# Substitutions in a minibinder against a UPAR/Ly6 domain-containing protein

The starting design was a 63-residue, three-helix minibinder, modelled against strands and adjoining loops of a UPAR/Ly6 domain-containing protein from placental mammals. All structures and effects on binding were computed rather than measured.

Target sequence: MSLLFLLGIASLVWTSNGEFQKRLTEPTVFCYECTRYHLGLCYDGMRTCNLGNQQSCATENIYVLTVKGRSAYYYSKLSCMTNCEDGNILTFELRRELICCKHNNYCNIPIGS

Starting design: QNHLSPEERLKIYAEAARELAKKMPKKMPKSKKEEVLLSIAIAHRPDVKVFRAFLEIVDEILN

On binder helix 2, E34 formed a salt bridge with target R70, E35 lay against target L39, I42 sat among target H38, Y43 and Y74, and A43 met target Y43. In the following loop, R45 rested on target R36, and P46 made a backbone hydrogen bond to target Y74. Binder helix 3 placed V48, F51, R52 and L55 across target V64, T66, A72, Y74 and E93, while its E56 paired with target K68. Each mutant was made from the best design so far, termed the reference, and compared with it.

1. With D to L at position 47 and E to S at position 56, affinity was estimated to be lower than that of the reference. Binder D47 had only grazed target Y74, whereas E56 had formed a salt bridge with target K68. The mutant could not be placed reliably. Loss of that charge pair may have contributed, but the substitutions were not separated.

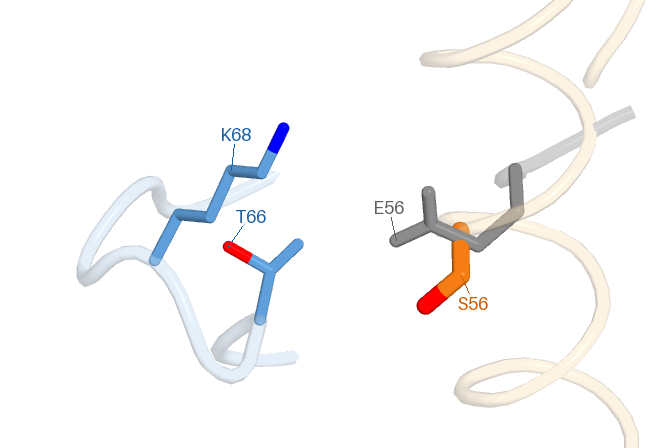
E to S at position 56 is shown near target T66 and K68, with the old side chain gray, the new one orange and target residues blue. Here and below, any dashes link polar atoms that lie close in one sampled model; the description keeps to bonds found in a majority of the models.

2. The mutant with R to W at position 52 was predicted to perform worse than the reference. Binder R52 had lain across target V64 and T66 and hydrogen-bonded to the backbone of target L65. No dependable binding mode emerged, possibly because a rigid indole could not reproduce arginine's flexible reach.

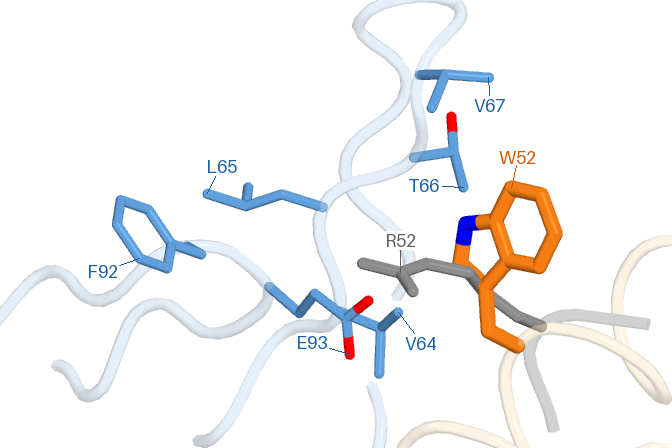
R to W at position 52 is shown with target V64, L65 and T66.

3. L to M at position 38 with I to L at position 42 presumably left the binder on par with the reference, and neither was retained. Binder position 38 lost a marginal contact with target A72. Leucine at 42 still met target H38 and Y74, though no longer Y43, suggesting that a similarly sized aliphatic group was tolerated.

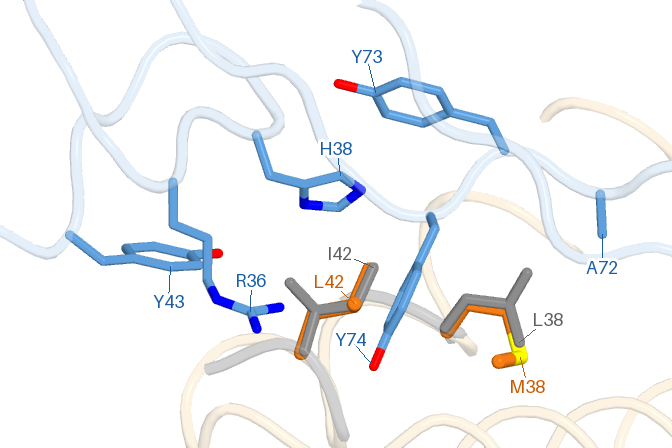
I to L at position 42 and L to M at position 38 are shown with target H38, Y43, A72 and Y74.

4. Taken alone, E to D at position 34 was expected to give weaker binding than the reference. Binder E34 had paired with target R70, and the mutant's placement was uncertain. Aspartate keeps the charge but is one methylene shorter, so reach probably mattered for this salt bridge.

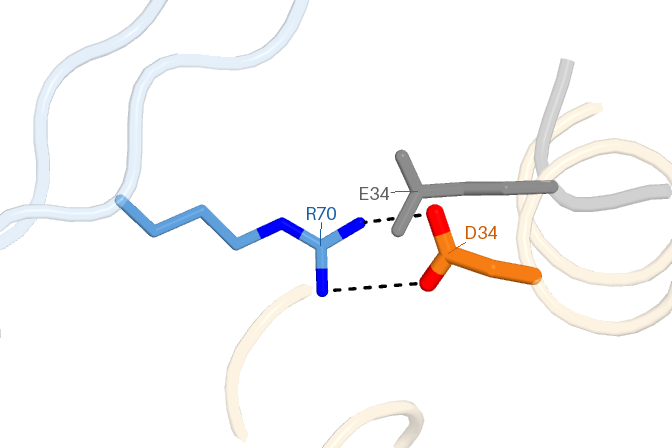
E to D at position 34 is shown beside target R70.

5. With E to R at position 34 and E to H at position 35, estimated affinity fell below that of the reference. The binder glutamates had contacted target R70 and L39, respectively, and no reliable complex was obtained without them. Repulsion between the new arginine and target R70 was plausible, although the histidine could also have contributed.

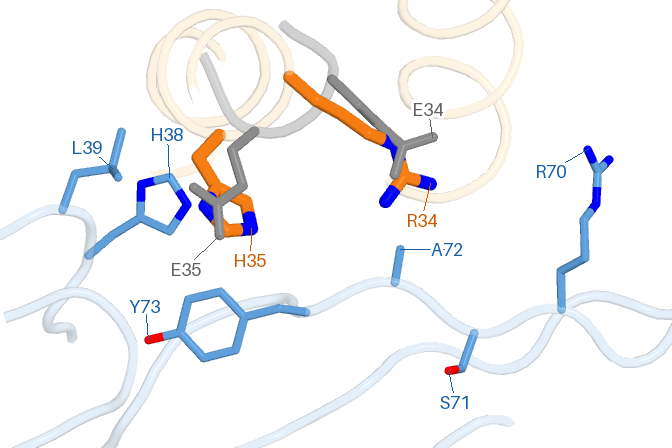
E to R at position 34 and E to H at position 35 are shown with target H38, L39, R70 and Y73.

6. The mutant with I to F at position 42 and E to D at position 56 performed worse than the reference in the prediction. Its position on the target was unresolved. Phenylalanine may have crowded target H38, Y43 and Y74, or the shorter acid may have reached target K68 less well.

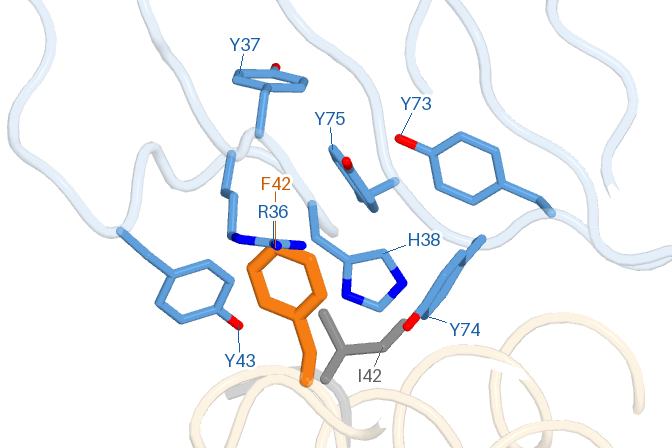
I to F at position 42 is shown among target R36, H38, Y43 and Y74.

7. P to A at position 46 made the binder far superior in predicted binding, and this mutant became the reference. Alanine kept the backbone hydrogen bond to target Y74, and binder I42 gained one to target R36. Proline's ring restricts the backbone, so its removal may have let the loop and the end of helix 2 settle more favorably.

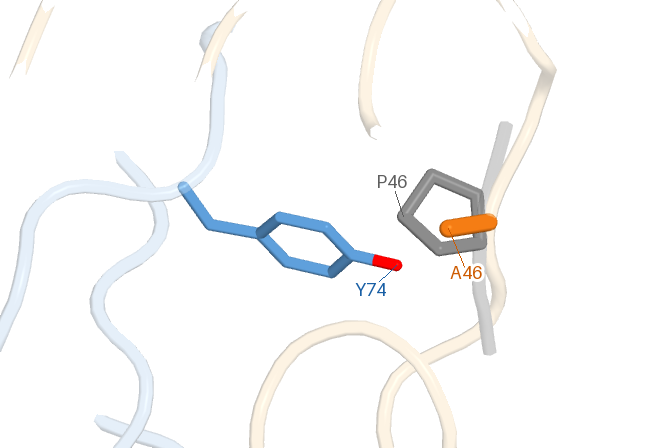
P to A at position 46 is shown beside target Y74.

8. Together, F to V at position 51 and E to W at position 56 were expected to give far weaker binding than the reference. The smaller valine kept contact with target Y74 but not V64, which binder L55 now touched. Tryptophan gave up the salt bridge to target K68 and found no lasting partner. Binder I42 also lost its hydrogen bond to target R36, and binder V48 its hydrogen bond and packing with target Y74, suggesting a wider disturbance.

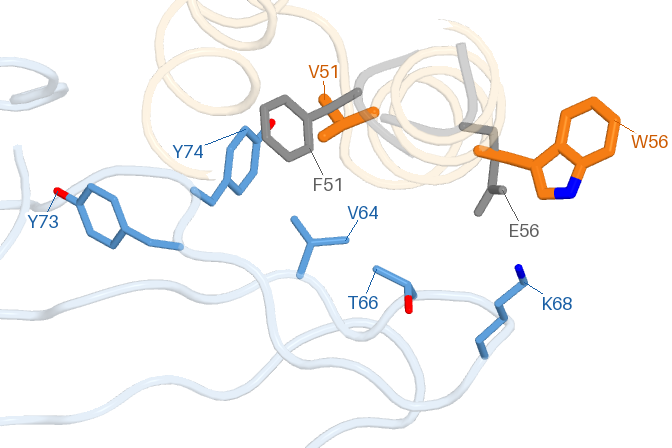
F to V at position 51 and E to W at position 56 are shown with target V64, K68 and Y74.

9. With D to Y at position 47 and R to D at position 52, affinity was estimated to be far lower than that of the reference. No trustworthy arrangement resulted. Aspartate probably could not replace binder R52 against target V64 and the L65 backbone, consistent with mutant 2, although the tyrosine's share was unknown.

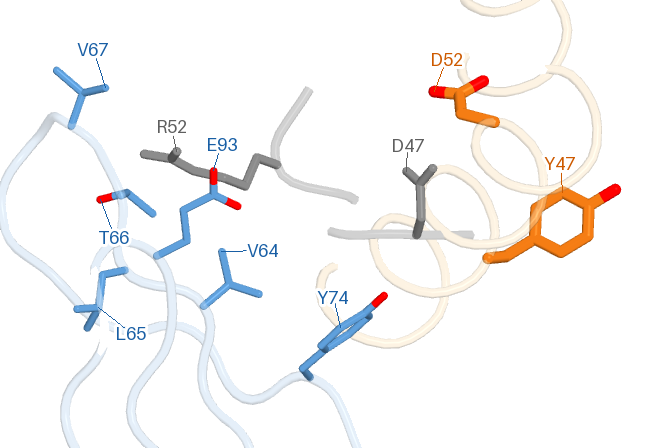
R to D at position 52 and D to Y at position 47 are overlaid on the earlier design's pose, near target V64, L65 and Y74.

10. The mutant with L to Y at position 38 and D to Y at position 47 was computed to perform far worse than the reference. The original binder residues had only brushed target Y73 and Y74, respectively, and the mutant had no well-defined placement. These light contacts did not explain so large a loss.

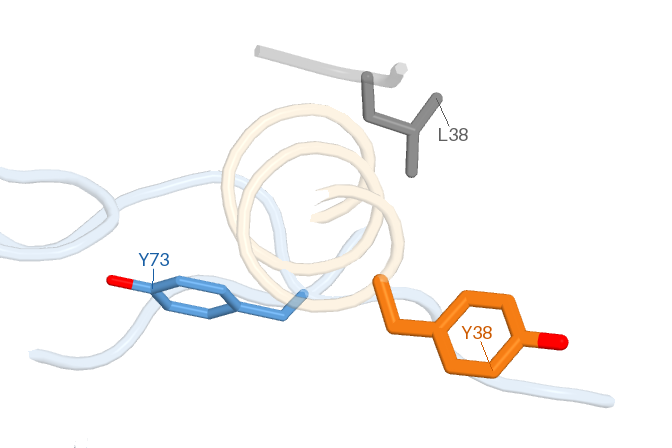
L to Y at position 38 is overlaid on the earlier design's pose, beside target Y73.

11. A to V at position 14 with I to K at position 42 made the binder far inferior to the reference in modelled binding. Binder A14, on helix 1, had no persistent target contact, whereas I42 had nestled among target H38, Y43 and Y74. The mutant could not be located with confidence. Burying a charge among these rings seemed the likelier cause, though valine might have disturbed the binder's fold.

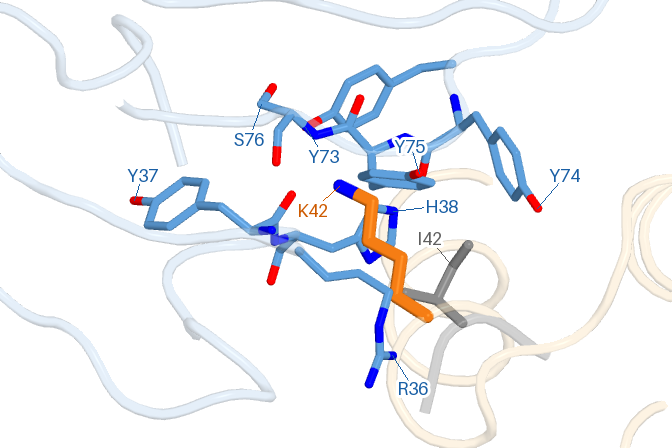
I to K at position 42 is overlaid on the earlier design's pose, among target R36, H38 and Y74.

12. On its own, S to L at position 39 was expected to give far weaker binding than the reference. Binder S39 had lightly touched target H38, L39 and Y43, and the mutant yielded no convincing complex. The small serine may have occupied a gap too narrow for leucine.

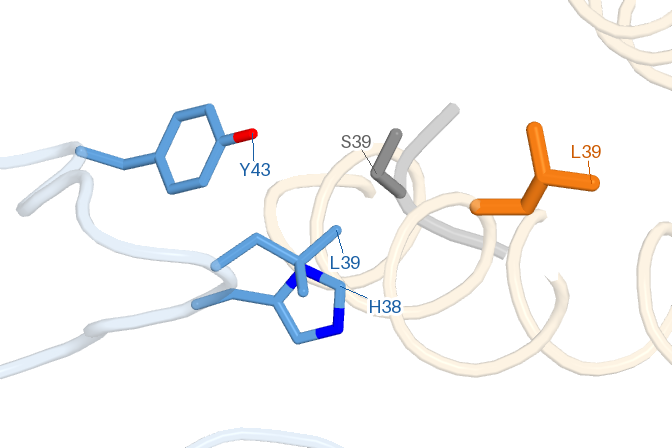
S to L at binder position 39 is overlaid on the earlier design's pose, near target H38, L39 and Y43.

13. With I to V at position 42 and R to G at position 45, estimated affinity exceeded that of the reference, and both were carried forward. Valine preserved isoleucine's contacts and added packing against target R36. Binder R45 had held a positive charge near that same arginine, which glycine only skimmed. Relief of repulsion, a closer fit at 42, or both could have accounted for the gain.

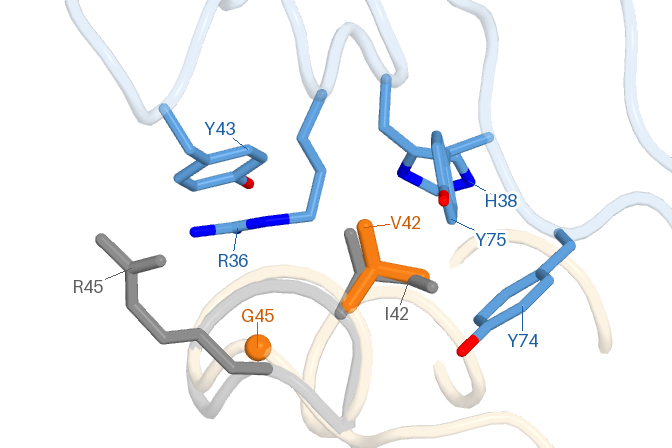
I to V at position 42 and R to G at position 45 are shown with target R36, H38, Y43 and Y74.

14. The mutant with E to K at position 34 and G to D at position 45 was predicted to perform far worse than the reference. Target R70 lost its salt bridges with binder E34 and D59, and binder V48 lost its backbone hydrogen bond to target Y74. Despite its complementary charge, the new aspartate only grazed target R36, as it did Y74. Charge reversal at 34 was the more likely cause, in line with mutant 5.

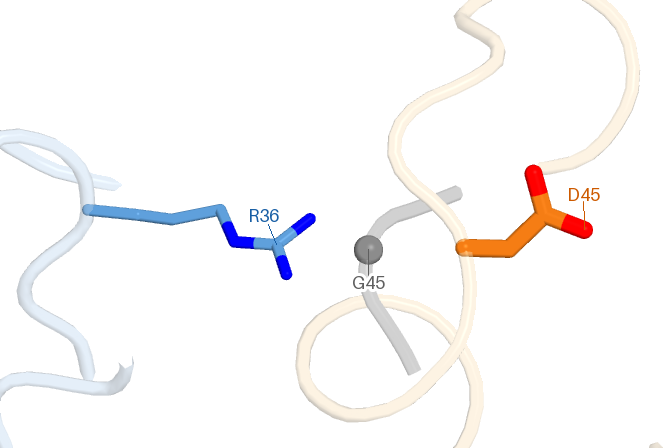
G to D at position 45 is shown beside target R36.

15. A to L at position 21 with E to Q at position 35 made the binder superior in predicted binding, giving a new reference. Binder position 21 had no stable target contact before or after. Glutamine stayed against target L39, added packing with target Y73, and hydrogen-bonded to target H38 and the Y73 backbone. Its amide can donate hydrogen bonds, unlike a carboxylate, which plausibly explained the gain, although an effect of leucine within the binder was not excluded.

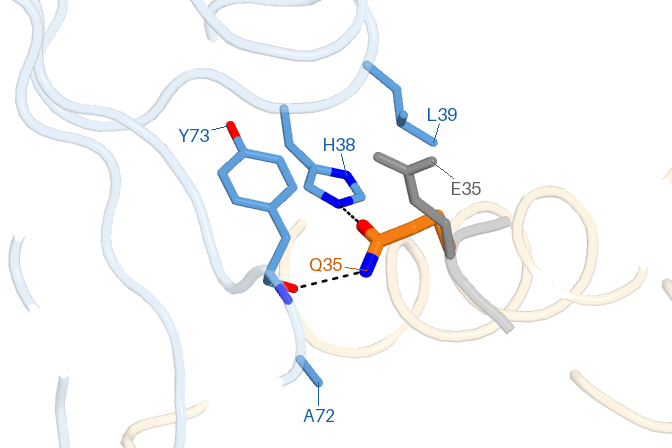
E to Q at position 35 is shown with target H38, L39, A72 and Y73.

16. Together, E to I at position 34 and L to I at position 55 were expected to give far weaker binding than the reference. Isoleucine at 55 kept contact with target T66 and A72 and added V64. Isoleucine at 34, however, scarcely reached target R70, and neighboring binder Q35 lost its hydrogen bonds and its packing with target Y73. The lost salt bridge may have helped hold this part of helix 2 in place.

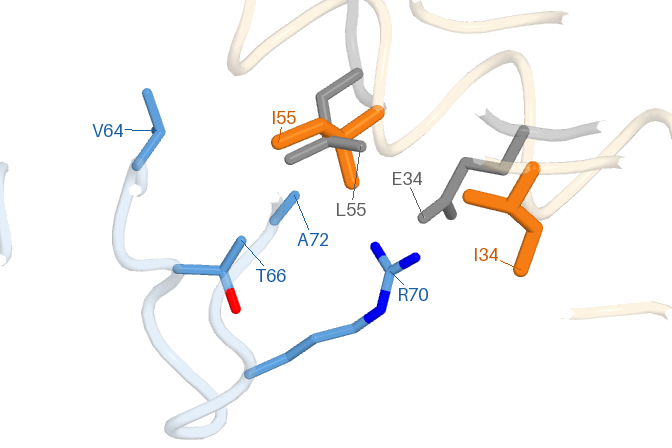
L to I at position 55 and E to I at position 34 are shown with target V64, T66, R70 and A72.

Mutant 15 was the best design overall, with a confidently modelled interface and far better predicted binding than the start. It carried A to L at position 21, E to Q at position 35, I to V at position 42, R to G at position 45 and P to A at position 46.

Final design: QNHLSPEERLKIYAEAARELLKKMPKKMPKSKKEQVLLSIAVAHGADVKVFRAFLEIVDEILN

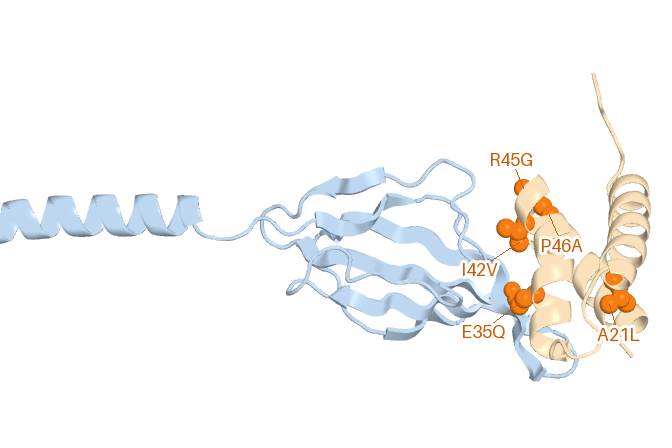
The final complex is shown with the target pale blue, the binder pale orange and side chains that differ from the start as orange spheres.

On binder helix 2, the predictions favored glutamate at 34 to reach target R70, an amide at 35 for target H38 and Y73, a small residue at 39, and a compact aliphatic group at 42 among target R36, H38, Y43 and Y74. In the loop they favored alanine over proline at 46, the only gain isolated to one substitution, and glycine at 45 alongside valine at 42. Binder residues 46 to 48 held target Y74 through backbone hydrogen bonds. On helix 3, the preferred design kept hydrophobic V48, F51 and L55 over the target strands, R52 for the backbone of target L65, and acidic D59 for target R70.

The predictions disfavored a shorter acid at binder position 34, leucine at 39 and tryptophan at 52. On the weaker evidence of paired substitutions, they also argued against a positive or hydrophobic residue at 34, an aromatic or positive one at 42, tyrosine at 38 or 47, a smaller side chain at 51, an acid at 52 and replacement of the glutamate at 56.